# Antibody Fv design against ribosomal protein uL23

The target was uL23, a protein of the large ribosomal subunit. Its site combined a strand and loops near the N-terminus with a central helix and the C-terminal helix and tail.

Target sequence: MSSHRVILSPRSKERALYMLDDNKLEFYVSRISTKADIRKAVQELFQVEALKVNTRITKEGKLAIVRLTPDHSAEDLSNRLGIL

Starting Fv, heavy and light variable domains: VH: QVQLVQSGAEVKKPGSSVKVSCKASGGTFRNLAISWVRQAPGQGLEWMGRILPIYGITNYAQKFQGRVTITADESTSTAYMELSSLRSEDTAVYYCASRDPSVGNDFNTFGIWGQGTMVTVSS VL: DIQMTQSPSSLSASVGDRVTITCRASQGISKYLAWYQQKPGKAPKLLIYDASTLQTGVPSRFSGSGSGTDFTFTISSLQPEDIATYYCQQYRYIPVTFGGGTKVEIK

Predicted structure:
Amino acid sequence: MSSHRVILSPRSKERALYMLDDNKLEFYVSRISTKADIRKAVQELFQVEALKVNTRITKEGKLAIVRLTPDHSAEDLSNRLGIL
Amino acid sequence: QVQLVQSGAEVKKPGSSVKVSCKASGGTFRNLAISWVRQAPGQGLEWMGRILPIYGITNYAQKFQGRVTITADESTSTAYMELSSLRSEDTAVYYCASRDPSVGNDFNTFGIWGQGTMVTVSS
Amino acid sequence: DIQMTQSPSSLSASVGDRVTITCRASQGISKYLAWYQQKPGKAPKLLIYDASTLQTGVPSRFSGSGSGTDFTFTISSLQPEDIATYYCQQYRYIPVTFGGGTKVEIK
């Protein structure tokens, strides 16, 4: 357990639908988190493997885009998370 | 190893509400998904809803939408389920349930269960 | 919502018999299916997840198979302690849903 939270919230349902075609999920993350912190948190929390992590700063906070490996489905995970 | 301990049995009158607690120990509370499942006497299992404590995201079965509220308190590692406008058909055992994070279960599987809380609704 | 149709609703068998319970989903759920055992007065116990994976500590006489919409749970040699009600559960979609249960008794 880290003293800081890496994953803060999933992004809106509309944006989630856009990303599913690319096997990607978006999360707001802690501003101080690194891509390595984000990869570890997503894999541990959701029991998936991340292929690639990208980040950018927005008005609403730091956004992470996490692409899953082909043996995991972002759509299936979104359904199980209840964000679709 | 995670354990879930629930509050004691309750007897309620129709029209009132009940709030059942579910305290988690032996694990990281924020990484759990706490579901509430009820079972009326002689009946099957019925999922009511779930909270993901890390996000505060809740999902409710349509049947209970508007009557159930599920919350979590990270500081006490406790989830709560409140059911309002109680009717006699709400008489059931209410379970909280969670994935077992030690074996990598999906957060919508129920490897760990509380002991159940009997809620009796009668006039 | 995904409807889970479980059959039979009850069965009676002798010790040592092979017992088979089926579960059908109203639409495809891939392998996102679990099986539970519940004894009277007790919480359910997870036996199988991902359709065929035994939970830790579950005896090997229990097994599961299937994918998509049709799933089977088997007890290869029924034991007296297996008297219980068994439930299937899909978890591909929210809300998660349970089958109606199968009560297993010894003749």

All structures and binding outcomes here were predicted by computation, and none was measured. Numbering runs sequentially along each chain rather than by an antibody scheme. Binder residues are marked heavy or light, and each mutant was built on and compared with the parent, the best design at that point.

## 1. Heavy Tyr55Glu + heavy Asp106Glu

In this mutant, predicted binding was weaker than in the starting design. Heavy Tyr55, in CDR-H2, had packed into a mostly nonpolar target patch of Ile7, Leu8, Ser9, Pro10, Phe27 and Phe46. Heavy Asp106, in CDR-H3, had formed a salt bridge with target Arg80. The mutant could not be placed reliably, so its contacts were unknown, though burying a charge in that patch was a plausible cost.

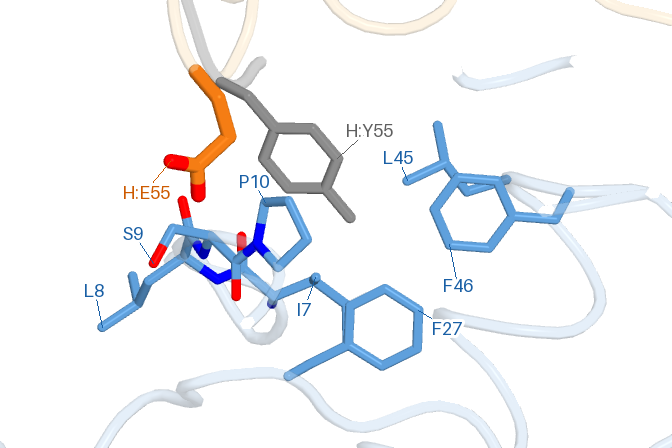
Heavy Tyr55Glu laid onto the parent's pose near target Ile7, Pro10, Phe27 and Phe46, with the old side chain gray, the new one orange and target residues blue. Each close-up shows one of several predicted models, with close polar atoms joined by dashes; some don't hold up in repeat predictions, and the text doesn't count them.

## 2. Heavy Ile54Val + heavy Ile57Leu

These CDR-H2 mutations made for a better predicted binder, and the mutant became the parent. Heavy Ile54 had packed against target Leu45, while valine only grazed His4, Ile7 and Leu8. Heavy position 57 traded packing on target Pro10 for faint contact with Leu81 and Ile83. Light Tyr32 also lost its hydrogen bond to target Arg80, so the contacts did not explain the gain.

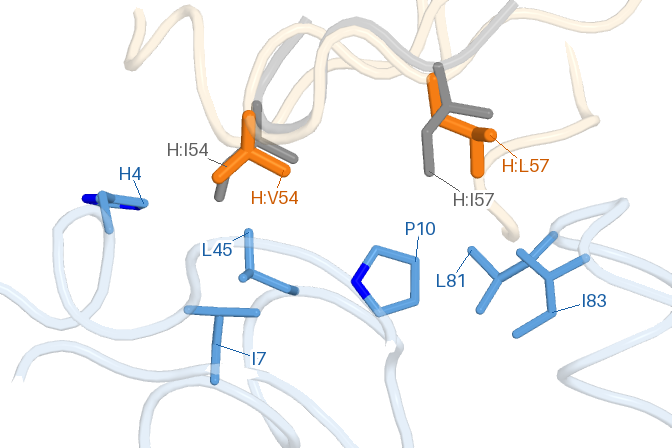
Heavy Ile54Val + heavy Ile57Leu with target Ile7, Pro10, Leu45, Leu81 and Ile83.

## 3. Heavy Tyr55Phe

Grafting heavy Tyr55Phe onto the parent improved its modelled grip, and the mutation was kept. Phenylalanine packed against the same target residues as tyrosine, from Ile7 through Pro10 to Phe27 and Phe46. Only the hydroxyl had gone, which suggested that this greasy patch favored a ring with no polar group to bury.

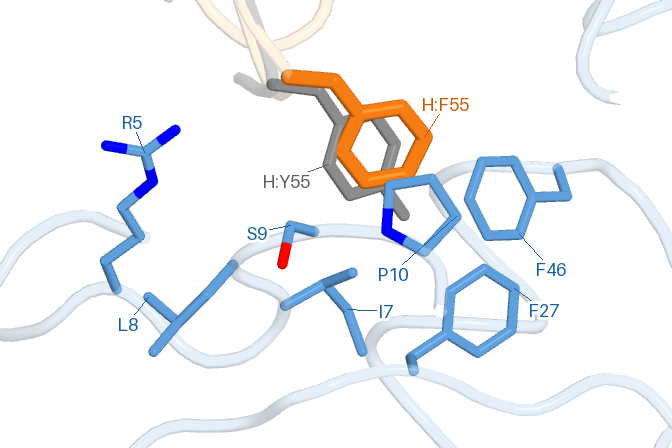
Heavy Tyr55Phe with target Ile7, Leu8, Ser9, Pro10, Phe27 and Phe46.

## 4. Heavy Asn31Trp + heavy Val54Pro + light Arg92Gly

This combination was predicted to leave a poorer binder and was dropped. Heavy Trp31, in CDR-H1, packed on target Leu45, which asparagine had only brushed. Heavy Val54 had rested on Leu45 in this parent, whereas proline just reached target Leu8. In CDR-L3, light Gly92 gave up arginine's salt bridge to target Asp76. Either loss might have outweighed the new packing and an added hydrogen bond from heavy Arg30 to the target His4 backbone.

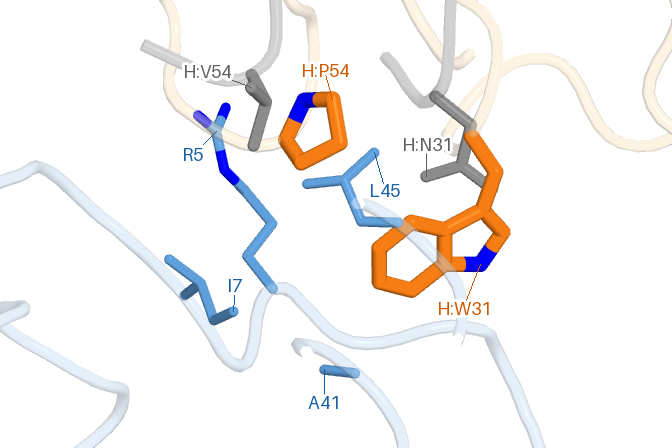
Heavy Asn31Trp + heavy Val54Pro with target Arg5, Ile7, Ala41 and Leu45.

## 5. Light Arg92Glu

According to the model, light Arg92Glu likely diminished binding, and the parent stayed. The salt bridge to target Asp76 gave way to two negative charges close together. Heavy Arg30 gained a hydrogen bond to the target Ile7 backbone, but this apparently could not offset turning attraction into repulsion.

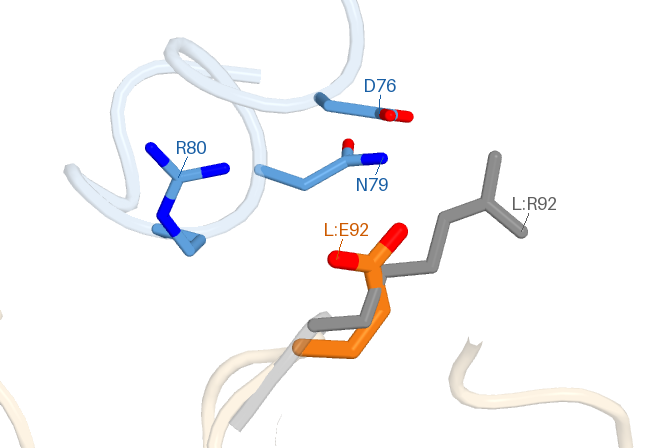
Light Arg92Glu with target Asp76, Asn79 and Arg80.

## 6. Heavy Asp106Glu

With heavy Asp106Glu alone, predicted binding was about as strong as in the parent, which was retained. The longer acid kept both the packing and the salt bridge with target Arg80. Elsewhere, heavy Arg30 and Asn31 gained contacts while heavy Phe107 lost its packing on target Phe46. This tolerance pointed to heavy Tyr55Glu as the likelier problem in mutant 1.

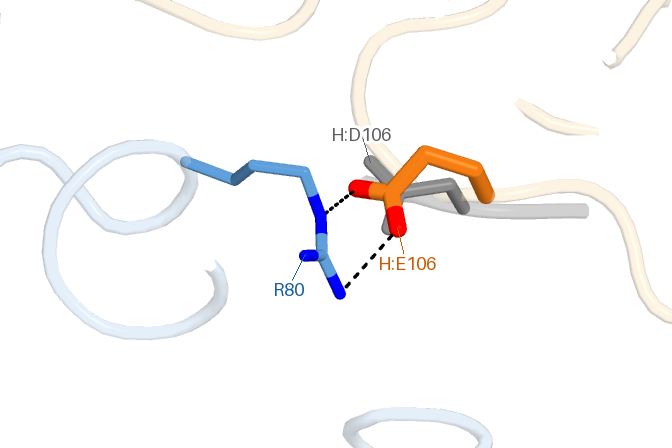
Heavy Asp106Glu with target Arg80.

## 7. Heavy Pro53Leu

Heavy Pro53Leu gave a better predicted binder and was carried forward. Neither residue at this CDR-H2 position made steady contact with the target, but heavy Asn31 now packed on target Leu45. Removing proline's backbone constraint may have let the neighboring loops settle differently, an indirect effect that the contacts could not confirm.

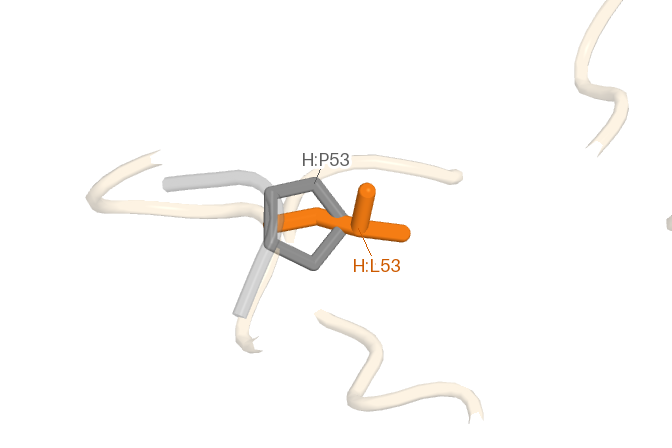
Heavy Pro53Leu, with no target residue close enough to be drawn.

## 8. Light Arg92Asp + light Ile94Tyr

Adding this pair greatly loosened the predicted grip, and it was discarded. Light Tyr94 packed on target Arg80 and Leu81 and hydrogen-bonded to the Arg80 backbone, where isoleucine had made only glancing contact. However, light Asp92 lost the salt bridge to target Asp76. Light Tyr93 also stopped packing on target Asn79, as did heavy Arg30 on target Arg5. The result fitted the cost of an acid in mutant 5, though the bulky tyrosine may have contributed.

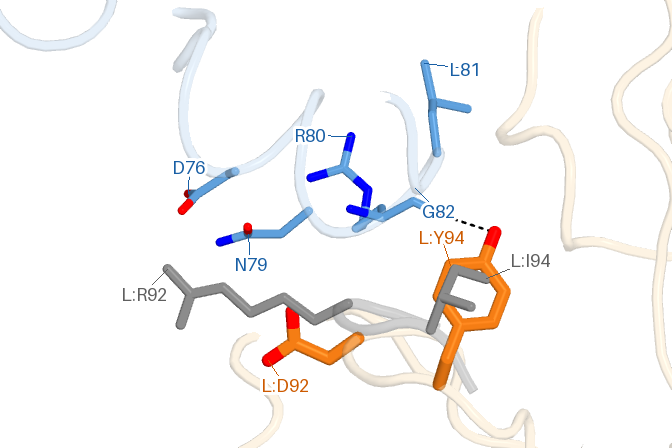
Light Arg92Asp + light Ile94Tyr with target Asp76, Asn79, Arg80, Leu81 and Gly82.

## 9. Light Arg92Lys

Light Arg92Lys was predicted to leave binding essentially unchanged, so arginine stayed. Lysine preserved the salt bridge to target Asp76. In this parent, positive charge seemed to matter more than which basic side chain supplied it.

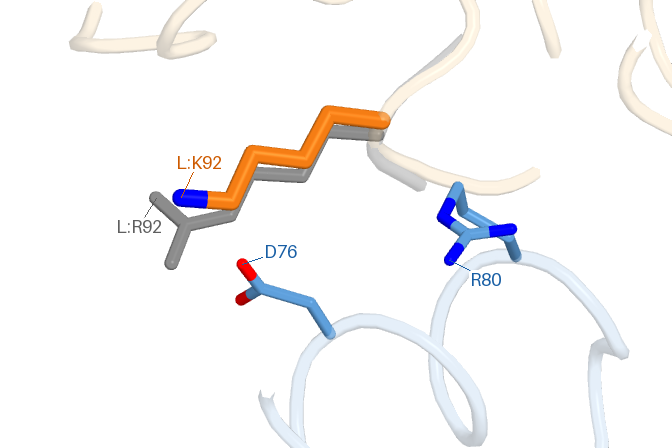
Light Arg92Lys with target Asp76 and Arg80.

## 10. Heavy Arg50Trp + heavy Asn59Val + light Tyr93Arg

The model indicated that these mutations likely reduced binding, and none was kept. Heavy Arg50 had hydrogen-bonded to the backbone of target Arg80 and Leu81, whereas tryptophan only packed on Leu81. Heavy Val59 lost asparagine's faint contact with target Leu81 and Gly82, and light Arg93 merely skimmed target Asn79, where tyrosine had packed. Arginine suits the exposed carbonyls at a helix end, so its removal from heavy position 50 was a plausible cause, though not an isolated one.

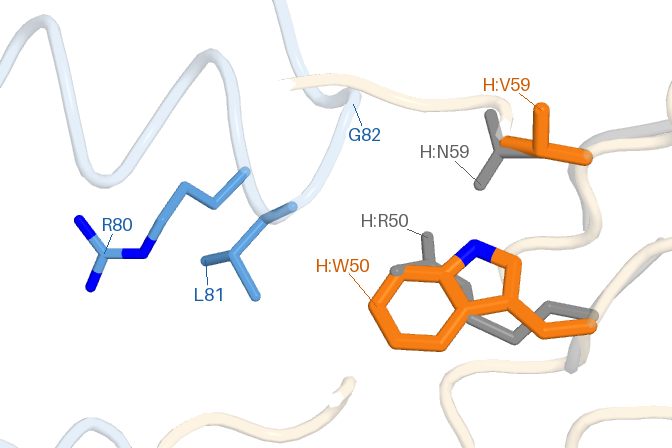
Heavy Arg50Trp + heavy Asn59Val with target Arg80, Leu81 and Gly82.

## 11. Heavy Leu57Asp

In the heavy Leu57Asp mutant, computed binding roughly matched that of the parent, which remained in place. Leucine had only skirted target Leu81, Gly82 and Ile83, and aspartate lay just as loosely beside Pro10. Tolerance of such different chemistry suggested an exposed position at the rim of the interface.

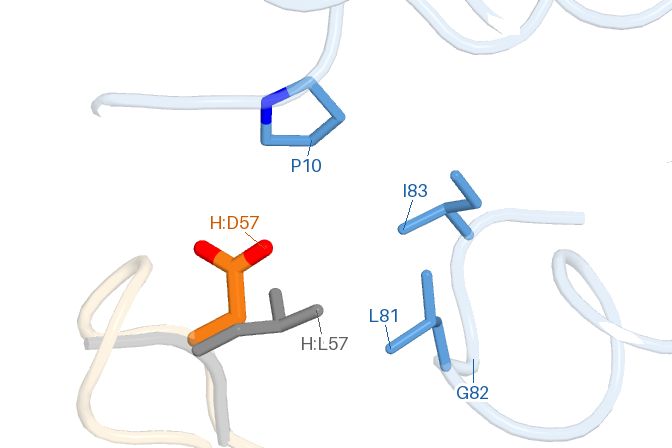
Heavy Leu57Asp with target Pro10, Leu81, Gly82 and Ile83.

## 12. Heavy Phe107Asp

Heavy Phe107Asp made for a worse predicted binder and was set aside. The CDR-H3 ring had packed against target Leu45, Phe46 and Leu81, while aspartate made only slight contact with Leu45, Gln47 and Leu81. Heavy Arg99 exchanged its hydrogen bond to the target Leu45 backbone for packing on Gln47. A short, charged side chain was probably a poor match for this hydrophobic surface.

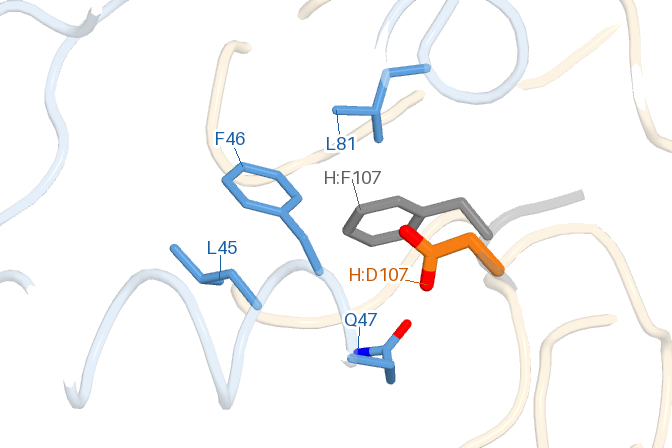
Heavy Phe107Asp with target Leu45, Phe46, Gln47 and Leu81.

## 13. Heavy Phe107Gly

Putting heavy Phe107Gly into the parent sharply weakened its modelled hold, and phenylalanine was retained. Glycine made no steady target contact, and heavy Arg99 again lost its bond to the target Leu45 backbone. Since no charge was introduced, loss of the ring itself appeared costly, perhaps compounded by a more flexible loop.

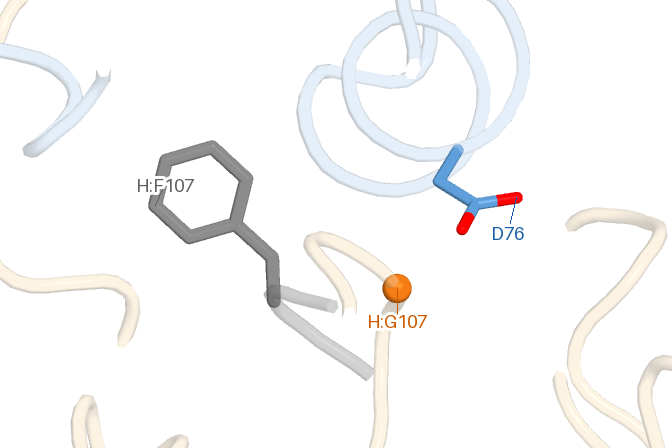
Heavy Phe107Gly, with the old binder laid onto the new pose and target Asp76 drawn.

## 14. Heavy Asn105Ala + light Tyr91Gln

This pair was predicted to give a better binder, which became the parent. Before and after, heavy position 105 only brushed target Gln47, and light position 91 only brushed target Arg80. The new contact was a backbone-to-backbone hydrogen bond between light Arg92 and target Arg80. A small loop adjustment may have helped, but neither mutation was tested alone.

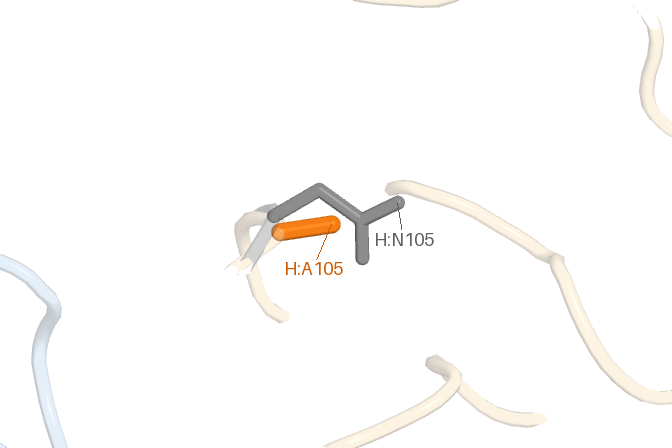
Heavy Asn105Ala, with no target residue near enough to be drawn.

## 15. Light Arg92Lys + light Tyr93Lys

By the model's account, these two lysines likely diminished binding, and the parent was kept. Light Lys92 held the salt bridge to target Asp76, and light Lys93 packed on target Asn79 as tyrosine had. However, the recently gained backbone bond to target Arg80 disappeared, along with light Ile94's packing on target Gly82. Light Arg92Lys had been neutral in an earlier parent, so its cost may have depended on the surrounding loop.

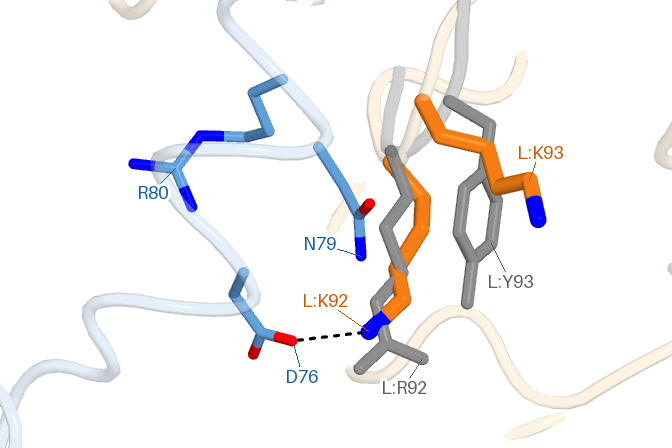
Light Arg92Lys + light Tyr93Lys with target Asp76, Asn79 and Arg80.

## 16. Heavy Val103Ser + light Gln91Tyr + light Tyr93Lys

In this mutant, predicted binding was stronger than in the parent, and all the mutations were adopted. Heavy position 103 still had no steady target contact, the restored light Tyr91 grazed target Arg80, and light Lys93 maintained the packing on target Asn79.

The larger changes lay elsewhere. Heavy Arg99 left the target Leu45 backbone to pack on and hydrogen-bond with Gln47, which also gained a bond to the heavy Phe107 backbone. Packing was lost between heavy Phe107 and target Leu45, and between heavy Leu52 and target Leu81. The reseating of CDR-H3 may have explained the gain, but no single mutation could be credited.

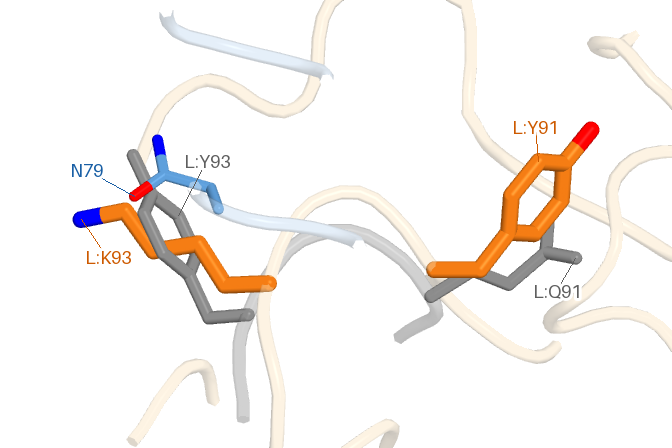
Light Tyr93Lys + light Gln91Tyr with target Asn79.

## 17. Heavy Phe55Leu + heavy Phe107Tyr

These mutations produced a far worse predicted binder and were not kept. Heavy Leu55 reached target Leu81 but lost Ile7 and Leu8. Heavy Tyr107 packed on target Leu45 and Phe46, giving up Leu77, Arg80, Leu81 and the backbone bond to Gln47. Heavy Arg99 also lost its Gln47 bond, and new packing by heavy Leu52 and Leu57 did not compensate. The smaller leucine and the added hydroxyl could each have spoiled the fit.

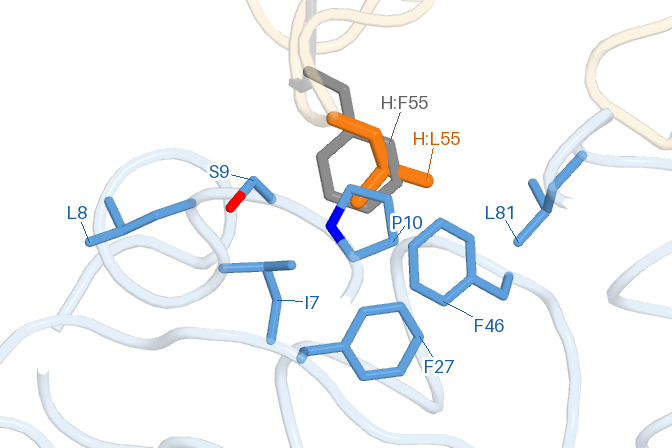
Heavy Phe55Leu with target Ile7, Leu8, Pro10, Phe27, Phe46 and Leu81.

## Final design and target preferences

The best design was mutant 16, predicted to bind far better than the start, with a confidently modelled interface. It carried heavy Pro53Leu + Ile54Val + Tyr55Phe + Ile57Leu + Val103Ser + Asn105Ala and light Tyr93Lys.

Final sequence: VH: QVQLVQSGAEVKKPGSSVKVSCKASGGTFRNLAISWVRQAPGQGLEWMGRILLVFGLTNYAQKFQGRVTITADESTSTAYMELSSLRSEDTAVYYCASRDPSSGADFNTFGIWGQGTMVTVSS VL: DIQMTQSPSSLSASVGDRVTITCRASQGISKYLAWYQQKPGKAPKLLIYDASTLQTGVPSRFSGSGSGTDFTFTISSLQPEDIATYYCQQYRKIPVTFGGGTKVEIK

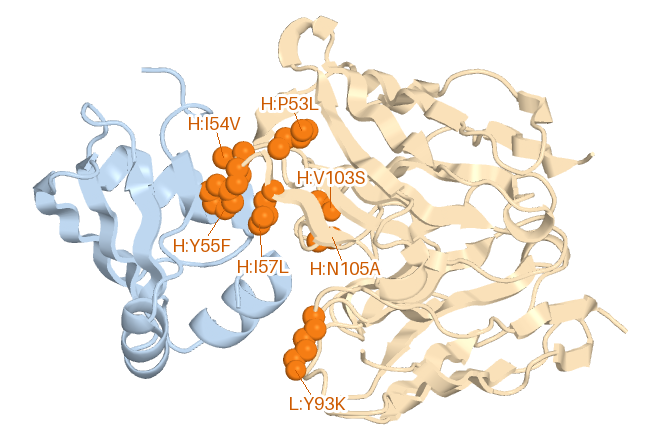
The final complex, with the target pale blue, the binder pale orange and side chains that differ from the start as orange spheres.

The predictions favored two phenylalanine anchors: heavy 55 in the target patch around Ile7, Pro10, Phe27 and Phe46, and heavy 107 against target Phe46, Leu77, Arg80 and Leu81. Around them, they favored a base at light 92 for target Asp76, with arginine the safer choice, and an acid of either length at heavy 106 for target Arg80. Heavy Arg50, Asn59 and Asn108 hydrogen-bonded to the target backbone from Arg80 to Gly82, and heavy Arg99 to Gln47, although none was mutated alone.

Heavy 57 tolerated a charge, and leucine was preferred to proline at heavy 53 despite lying off the interface. The predictions argued against putting an acid opposite target Asp76, and against shrinking either aromatic anchor or making it more polar.